Designing an antibody against a rubredoxin

An arginine sits right beside a cysteine in a surface loop of this target, a rubredoxin from Rhodocyclales, placing a long, positively charged side chain amid mostly small ones. That loop, a second cysteine-bearing loop and an aromatic stretch near the C-terminus make up the site our antibody Fv faces. Every structure here is computed, and every gain, loss or tie is an estimate rather than a measurement.

Target sequence: MSSVSVAASLPVPPFARRKNGLLERWVCSRCGYVYDGHAGEPRSQIPPDTAFETLPASWHCPHCAAEKRYFFL

Starting antibody: VH: QVQLKESGPGLVAPSQSLSITCTVSGFSLTSYLVHWVRQPPGKGLEWLGVIFRGGNTRYNSALMSRVSISKDNSKSQVFLKMKSLQTDDTAMYYCARMENPTPDRPGLFDYWGQGTSVTVSS VL: QAVVTQESALTTSPGETVTLTCRSSTGAIGEGDDANWVQEKPDHLFTGLIGGVTYRAPGVPARFSGSLIGDKAALTITGAQTEDEAIYFCALRLEKQWVFGGGTKLTVL

Predicted complex (target, then binder):
């Protein structure tokens, strides 16, 4: 059974890390998955233009399930 | 069938740079992680760094200013470079494959090369 | 720097059960530390045994098992064989990098 989902962009806060005007990419230290905030993360229903810093604390790598604290720039 | 083989210079003078090549067969570098690990004589293993499937790298924080890892997927080669070598960099140098972690399958150092000996001496 | 500590040497006999342990200087070892066990036999022959604390690599004999015991990761060999004489390294993923222990020399007499 599928649920109705409403994707909404979270505001990009001014403290979000940026490089050359773009949200900086964050890399999983376990598996090397790249979180690109401009693409979001569809499996967890994270819409495009969502800064890594605003992801819920419960968010984890969609490839290996690593917690946010294992990500680096 | 899976094989990793390190090839390096053997002897390096102090303050010089080291280049080691890990040639792999039986798997694709786009599907597995490759780590570099060294073992000084009579001592344990020291992790140097990793190159992920997509080419991102991470290094031992104590060595990160001196270590660089890269690869050429089409040639099945992974490269280790270290600069400013000193005598305490004398070690056996290994490349090791790691299964890519998933939620159901953790990362696993499964296959290792036989290593290449590097001596740093004047 | 984080330090991973293992017994330097253990002696067992064929058919006996032996447990090797792995301790982190940073605190209790959990499943998120991705504890790995690697066997080194003569002529620098390294083979992965266990990943993710408990996951046994394909082809590794069932007598090898990984677990958490108290604050430590453990490798248990149930019914040790003479061919199990080797050095066993623990590796932990701590602070976004891998740290190896000093290795345990297992003698099977």
């Amino acid at each position: 059974m599928s649920s109705v989902s409403v994707a909404a962009s979270l505001p990009v806060p001014p403290f979000a890390r940026r490089k050359n005007g773009l949200l900086e990419r964050w890399v999983c230290s376990r598996c090397g998955y790249v979180y690109d905030g401009h693409a979001g993360e569809p499996r967890s229903q994270i819409p495009p233009d969502t800064a890594f810093e605003t992801l819920p604390a419960s968010w984890h790598c969609p490839h290996c399930a690593a917690e946010k604290r294992y990500f680096f720039l | 069938q899976v094989q990793l083989k390190e090839s390096g210079p053997g002897l390096v003078a102090p303050s010089q740079s080291l280049s080691i090549t890990c040639t792999v067969s039986g798997f694709s570098l786009t599907s597995y992680l490759v780590h570099w690990v060294r073992q000084p004589p009579g001592k344990g293993l020291e992790w140097l760094g990793v190159i992920f499937r997509g080419g991102n790298t991470r290094y031992n924080s104590a060595l990160m200013s001196r270590v660089s890892i890269s690869k050429d997927n089409s040639k099945s080669q992974v490269f280790l470079k270290m600069k400013s070598l000193q005598t305490d960099d004398t070690a056996m140098y290994y490349c090791a494959r790691m299964e890519n972690p998933t939620p159901d399958r953790p990362g696993l150092f499964d296959y290792w090369g036989q290593g290449t000996s590097v001596t740093v001496s004047s | 720097q984080a330090v991973v500590t293992q017994e330097s040497a253990l002696t067992t006999s064929p058919g006996e059960t032996v447990t090797l342990t792995c301790r982190s200087s940073t605190g209790a070892i959990g499943e998120g530390d991705d504890a790995n066990w690697v066997q080194e036999k003569p002529d620098h022959l390294f083979t992965g045994l266990i990943g993710g604390v408990t996951y046994r690599a394909p082809g590794v004999p069932a007598r090898f098992s990984g677990s958490l015991i108290g604050d430590k990761a453990a490798l248990t060999i149930t019914g040790a064989q003479t061919e199990d004489e080797a050095i066993y390294f623990c590796a932990l993923r701590l602070e976004k990098q891998w740290v190896f222990g000093g290795g345990t020399k297992l003698t099977v007499l």

H: and L: mark the antibody's heavy and light chains, each numbered sequentially, and unprefixed residues belong to the target. Each candidate is built on the running best and compared with it.

Q: In the starting design, H:F52 in CDR-H2 rests against S29, C31 and G32. L:K96 in CDR-L3 touches S29 and Y70 and hydrogen-bonds to the backbone of R69 and F71. Does H:F52→K with L:K96→L favour predicted binding or disfavour it?

A: Disfavours it, heavily, so the starting design stays. The candidate cannot be placed reliably on the target. Losing both an aromatic surface and a hydrogen-bond donor may be responsible, but their shares cannot be separated.

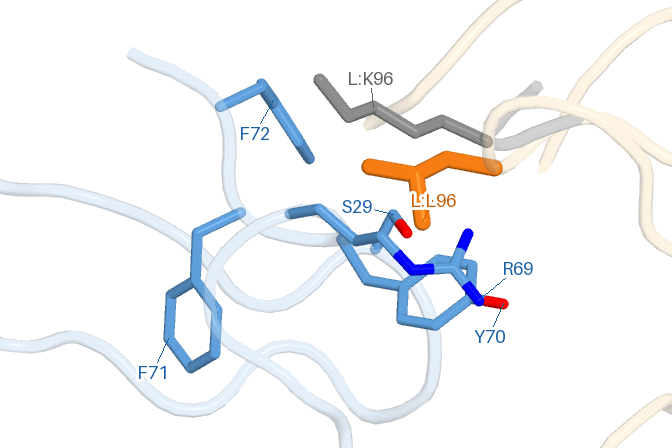
L:K96→L laid onto the earlier pose near S29 and R69 to F72, with the old side chain gray, the new one orange and the target's residues blue. Each close-up shows one of several predicted models, with close polar atoms joined by dashes; the discussion ignores those that don't recur across predictions.

Q: H:P103 in CDR-H3 lies against C64 and A65. Say whether H:P103→M raises predicted binding.

A: It does, and this becomes the running best. Methionine keeps those contacts, reaches P62 and forms a backbone-to-backbone hydrogen bond with H63. Unlike proline, it has a backbone NH to donate and a long, flexible side chain, both of which probably suit this loop.

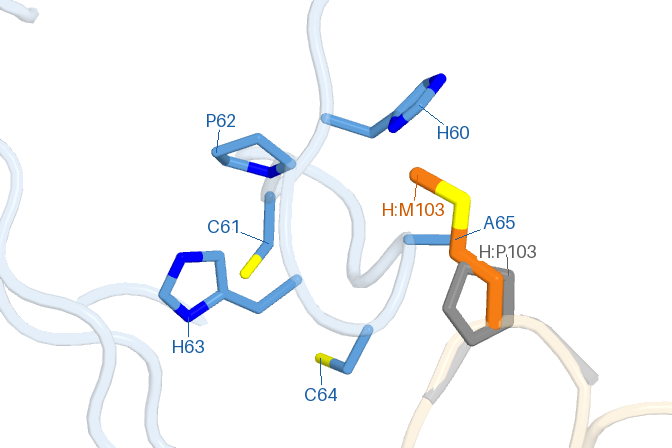
H:P103→M beside the target loop from H60 to A65.

Q: H:R105 only grazes R30, while L:R93 hydrogen-bonds to S29 and lies against R30, positive charge beside positive charge. In the model, does H:R105→Q with L:R93→W help or hurt?

A: Hurts, so neither is kept. The glutamine remains peripheral, and the tryptophan touches S29, R30 and Y70. Relieving the repulsion evidently isn't enough here. The ring may be too bulky, or H:R105 may be missed; the contacts don't settle it.

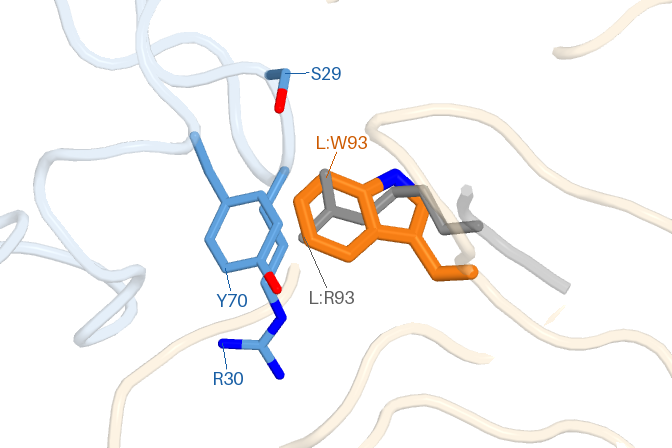
L:R93→W with S29, R30 and Y70.

Q: H:F52 now touches F72 as well as S29, C31 and G32. Is H:F52→Y predicted to give the target a stronger partner than the running best?

A: No, a far weaker one, and it is dropped. No dependable pose emerges. Perhaps these surroundings cannot accommodate the added hydroxyl, but there are no contacts to confirm that.

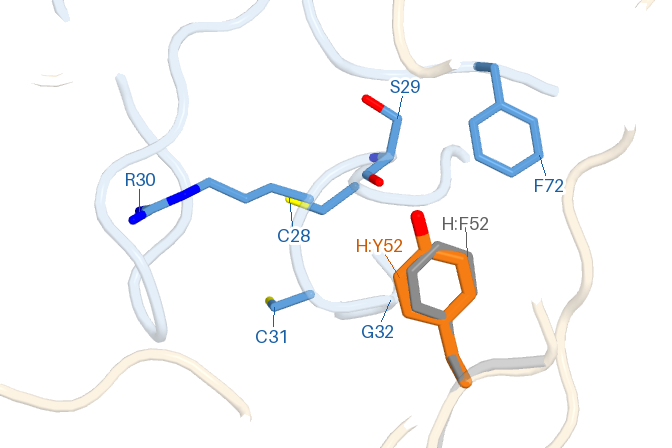
H:F52→Y laid onto the earlier pose, near C28 to G32 and F72.

Q: H:R53 has no consistent target contact, and H:R105 just brushes R30. Does the version with H:R53→I and H:R105→V have improved binding in the prediction?

A: No, predicted binding has declined sharply, and both are discarded. The antibody sits differently, with the isoleucine skimming S29 and the valine's backbone hydrogen-bonding to R17. Residues that hardly meet the target may still shape the loops that do.

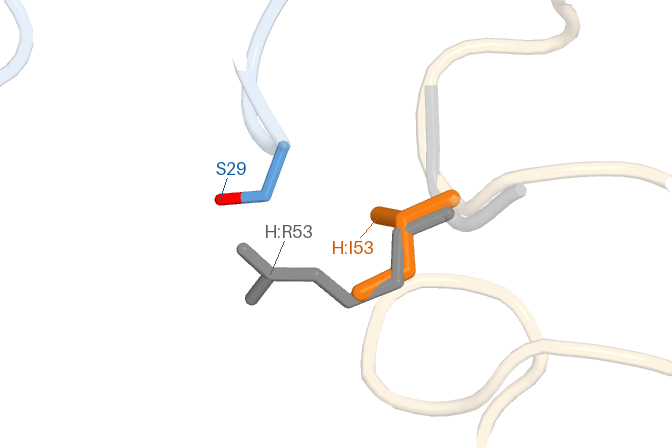
H:R53→I near S29, with the old binder laid onto the new pose.

Q: H:R58 leans on F72, and L:R93 still bonds to S29 while crowding R30 with like charge. Does H:R58→L with L:R93→L favour computed binding or disfavour it?

A: Favours it, and both join the running best. H:L58 touches S29 and F72, and L:L93 touches S29, R30 and Y70. Nearby, H:N56 trades its V27 contact for a hydrogen bond to the backbone of G32, and the backbone of L:G32 bonds to R30. Tryptophan at L:93 reached the same residues, so leucine may succeed by removing the repulsion with less bulk. Neither leucine is tested alone, so they share the credit.

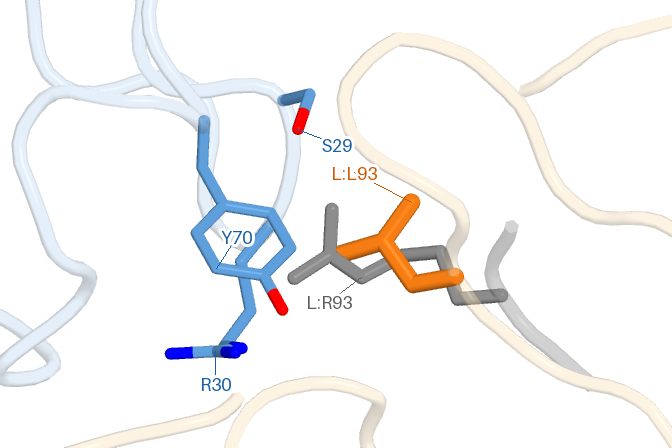
L:R93→L with S29, R30 and Y70.

Q: H:L33 makes only glancing contact with R30, as does H:T57 with F72. Say whether H:L33→E with H:T57→Y raises modelled binding.

A: It doesn't; it lowers it, and the pair is left behind. Glutamate could in principle pair with R30, but it merely skims R30 and C31, while the tyrosine finds no lasting contact. L:D33 loses a hydrogen bond to Y70, and L:L93 loses S29. The candidate seems to disturb existing contacts for little return.

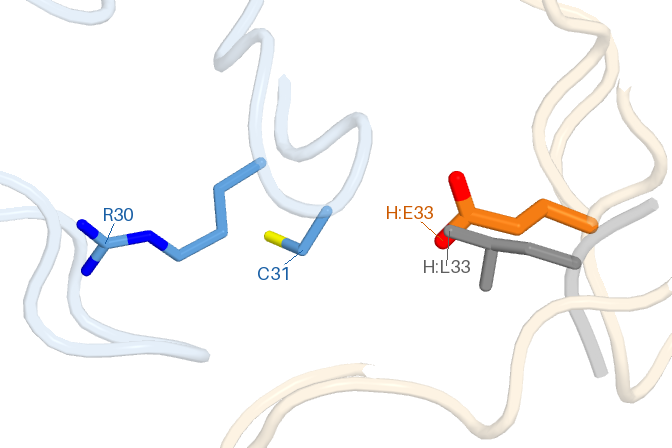
H:L33→E near R30 and C31.

Q: H:N56 hydrogen-bonds to the backbone of G32. Is H:N56→P expected to help or hurt?

A: Neither, so the running best stands. Proline gives up that bond and settles against V27, and H:M103 picks up P62. The nonpolar contacts appear to roughly repay the polar one.

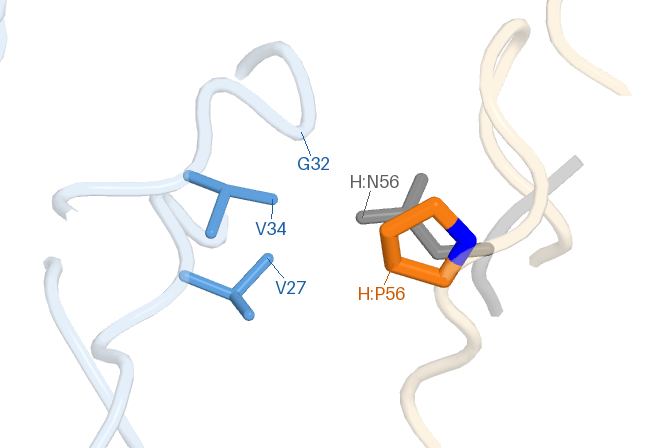
H:N56→P with V27, G32 and V34.

Q: H:L58 touches S29 and F72, and H:P101 lies against R30 and C31. Is H:L58→Y with H:P101→W predicted to give the target a stronger partner?

A: No, a much weaker one, and neither is kept. The tryptophan adds C64, but the tyrosine loses S29. H:N56 loses its bond to G32, and L:D33 loses both its salt bridge with R69 and its hydrogen bond to Y70. The larger rings may nudge the antibody out of register, though either could be the main cause.

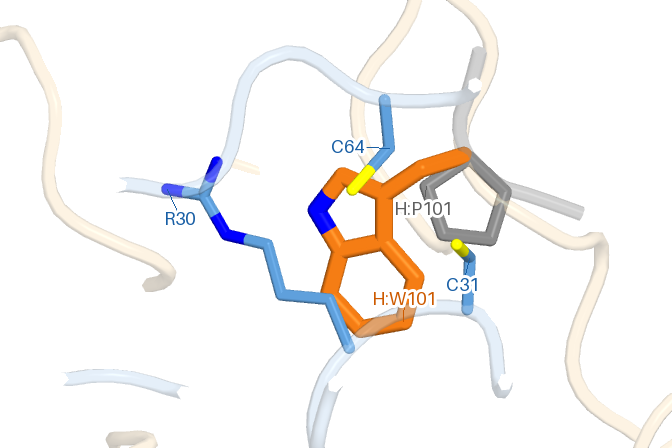
H:P101→W with R30, C31 and C64.

Q: With leucines now at H:58 and L:93, H:F52 rests on S29, C31 and G32. On this background, does H:F52→Y improve computed binding?

A: No, computed binding is on a par, so phenylalanine stays. Tyrosine keeps the ring's contacts and adds a hydrogen bond to the backbone of S29. The same change was very costly earlier, which suggests that the hydroxyl's fit depends on its neighbours, perhaps the smaller residue at H:58.

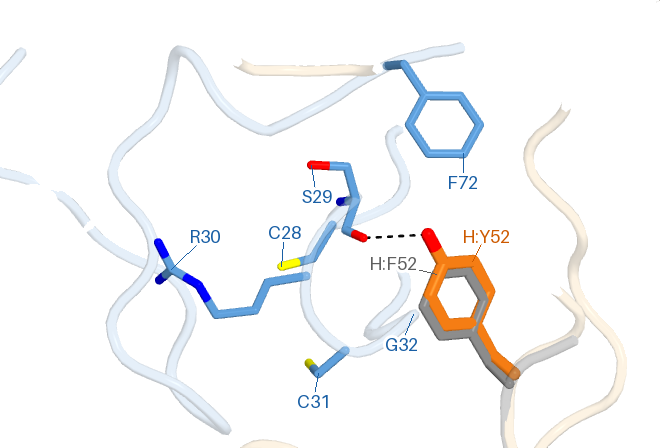
H:F52→Y with C28 to G32 and F72.

Q: H:L33 brushes R30, while L:D33 forms a salt bridge with R69 and hydrogen-bonds to Y70. Does H:L33→Q with L:D33→Y favour predicted binding or disfavour it?

A: Neither, it seems, and nothing is carried forward. The glutamine bonds to the backbone of R30, and the tyrosine lies against R30. Those gains may offset the loss of the aspartate's interactions and of the bond from L:G32 to R30.

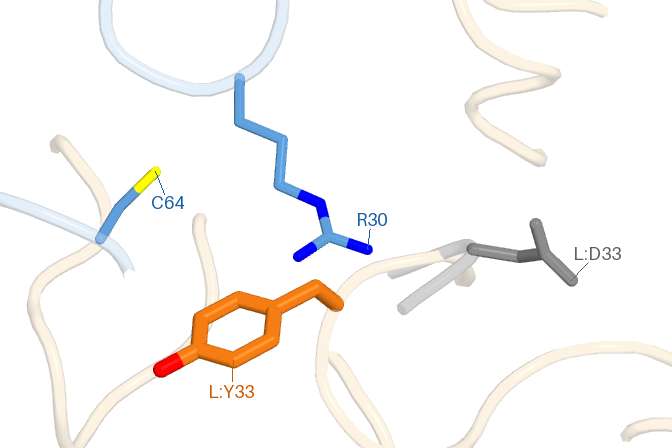
L:D33→Y near R30 and C64, with the old binder laid onto the new pose.

Q: H:N100 sits at the very edge of contact with C31. Say whether H:N100→Q raises predicted binding.

A: It doesn't; predicted binding is flat, and asparagine stays. The longer amide hydrogen-bonds to the backbone of C31, but H:N56 swaps its bond to G32 for contact with V27. This looks like an even trade.

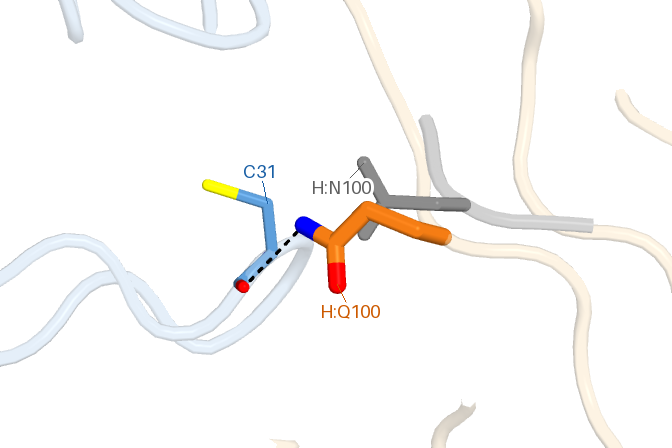
H:N100→Q beside C31.

Q: The ring of H:F52 covers S29, C31 and G32. In the model, does H:F52→G help or hurt?

A: Hurts, badly, and it is rejected. The candidate has no trustworthy pose. As this change comes alone, it is the clearest sign that the side chain matters, probably by supplying a broad face for the small residues of the target loop.

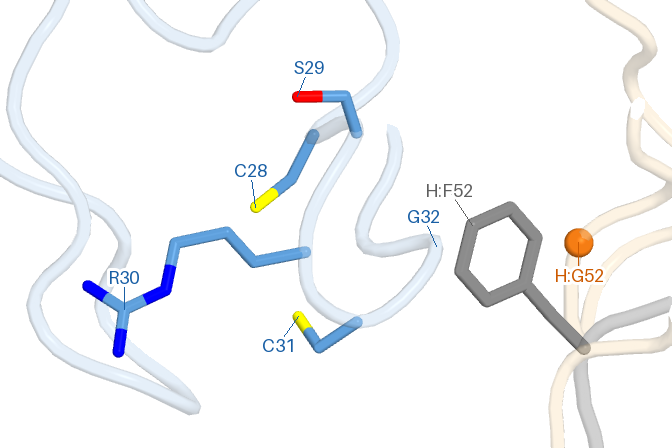
H:F52→G with C28 to G32.

Q: H:F52 lies over S29, C31 and G32, and L:L93 meets S29, R30 and Y70. Is H:F52→L with L:L93→S expected to give the target a stronger partner?

A: No, a far weaker one, so both are dropped. The new leucine keeps S29 and G32 and reaches F72, but misses C31. The serine hydrogen-bonds to R30, yet gives up the packing at L:93, and the salt bridge between L:D34 and R30 disappears. Shrinking both side chains probably leaves the loop poorly supported.

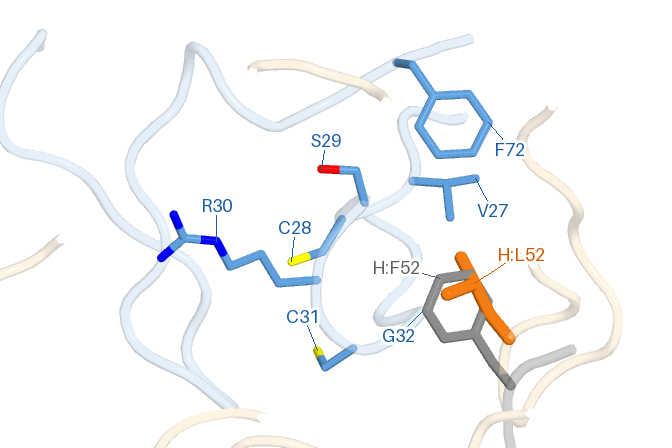
H:F52→L with V27 to G32 and F72.

Q: H:L58 bridges S29 and F72. Compared with the running best, does H:L58→I improve modelled binding?

A: No, modelled binding is on a par, and leucine stays. Isoleucine keeps S29 but not F72, and L:L93 slips off S29. These small losses hardly register, suggesting that the position tolerates either shape of medium-sized hydrophobic side chain.

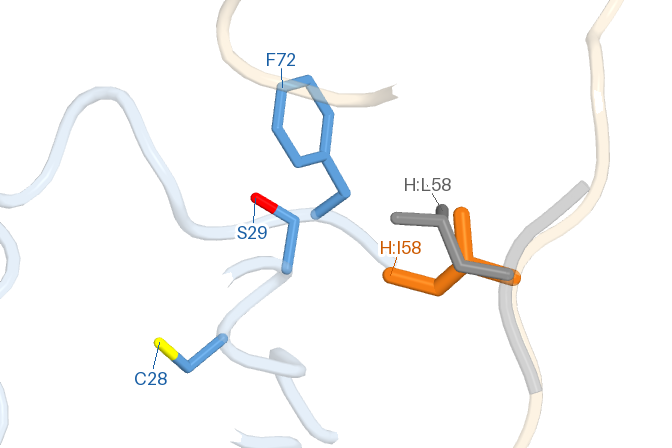
H:L58→I with C28, S29 and F72.

Q: H:F52 rests on S29, C31 and G32, and H:N56 bonds to the backbone of G32. Does H:F52→Y with H:N56→P favour predicted binding or disfavour it?

A: Favours it, and both enter the running best. The tyrosine keeps the ring's contacts and bonds to the backbone of S29, while the proline meets V27. L:K96 gains a bond to the backbone of F71, although L:D33 loses its salt bridge with R69. Each change was neutral alone on this background, so the gain belongs to the pair. Proline may stiffen CDR-H2 in a shape that suits the tyrosine.

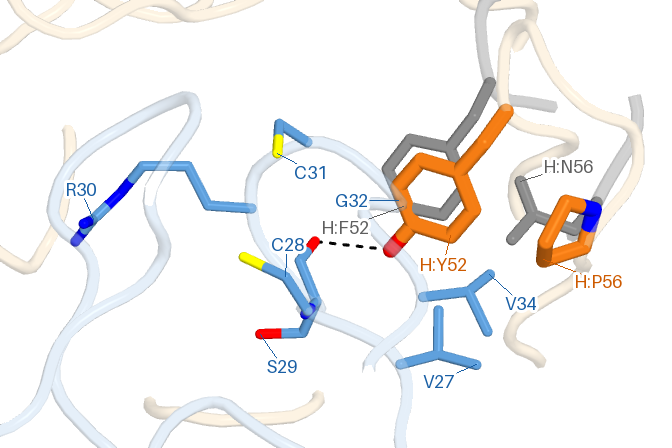
H:F52→Y and H:N56→P with V27 to G32 and V34.

Q: L:D34 lies against R30 and forms a salt bridge with it, while L:K96 touches F72 and bonds to the backbone of F71. Say whether L:D34→L with L:K96→L raises computed binding.

A: It doesn't; it lowers it, and neither is kept. The leucines touch R30 and Y70 respectively, but cannot replace the salt bridge or the side-chain hydrogen bond. L:E95 also loses its backbone bond to S29 and its packing against R69. Polar partners seem to suit this side of the interface, though the two changes aren't separated.

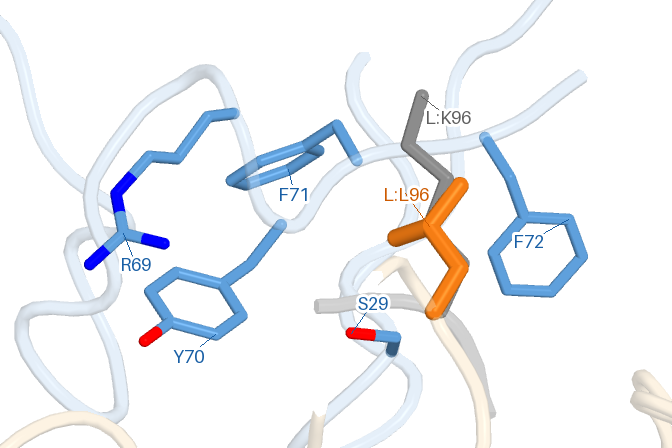
L:K96→L with S29 and R69 to F72.

The overall best carries H:F52→Y, H:N56→P, H:R58→L, H:P103→M and L:R93→L. It is predicted to bind far better than the starting design, with a confidently modelled interface.

Final antibody: VH: QVQLKESGPGLVAPSQSLSITCTVSGFSLTSYLVHWVRQPPGKGLEWLGVIYRGGPTLYNSALMSRVSISKDNSKSQVFLKMKSLQTDDTAMYYCARMENPTMDRPGLFDYWGQGTSVTVSS VL: QAVVTQESALTTSPGETVTLTCRSSTGAIGEGDDANWVQEKPDHLFTGLIGGVTYRAPGVPARFSGSLIGDKAALTITGAQTEDEAIYFCALLLEKQWVFGGGTKLTVL

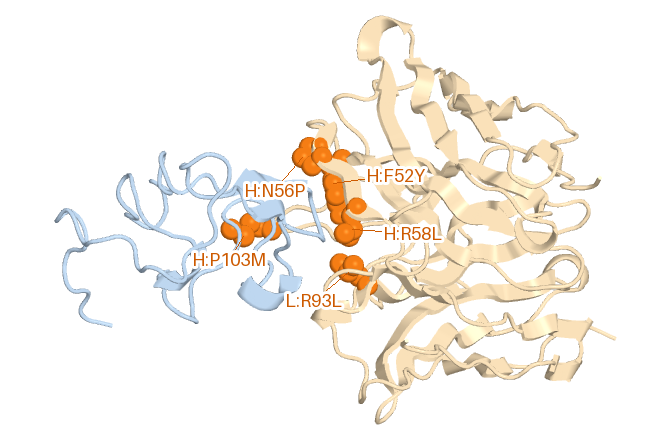
The whole final complex, with the target pale blue, the binder pale orange and the side chains that differ from the start as orange spheres.

So what does this target want? The predictions favour an aromatic ring at H:52 over S29, C31 and G32, ideally tyrosine paired with proline at H:56 against V27. They favour a medium-sized hydrophobic residue at H:58, near S29 and F72, and methionine at H:103, where side chain and backbone both engage the loop from P62 to A65.

Around R30, the favoured arrangement is a compact proline at H:101, an uncharged leucine at L:93 and an aspartate at L:34 for the salt bridge. Toward the C-terminus, the best model has L:E95 pairing with R69, the backbone of L:G32 bonding to Y70 as well as R30, and L:K96 bonding to the backbone of F71.

The predictions argue most directly against stripping the ring from H:52. From paired changes, and so less certainly, they also discourage bulky rings at H:58, H:101 and L:93, arginine at L:93 beside R30, leucines in place of L:D34 and L:K96, and hydrophobic replacements for H:R53 and H:R105. An extra hydrogen bond alone is often not enough, and a change is best judged together with its neighbours.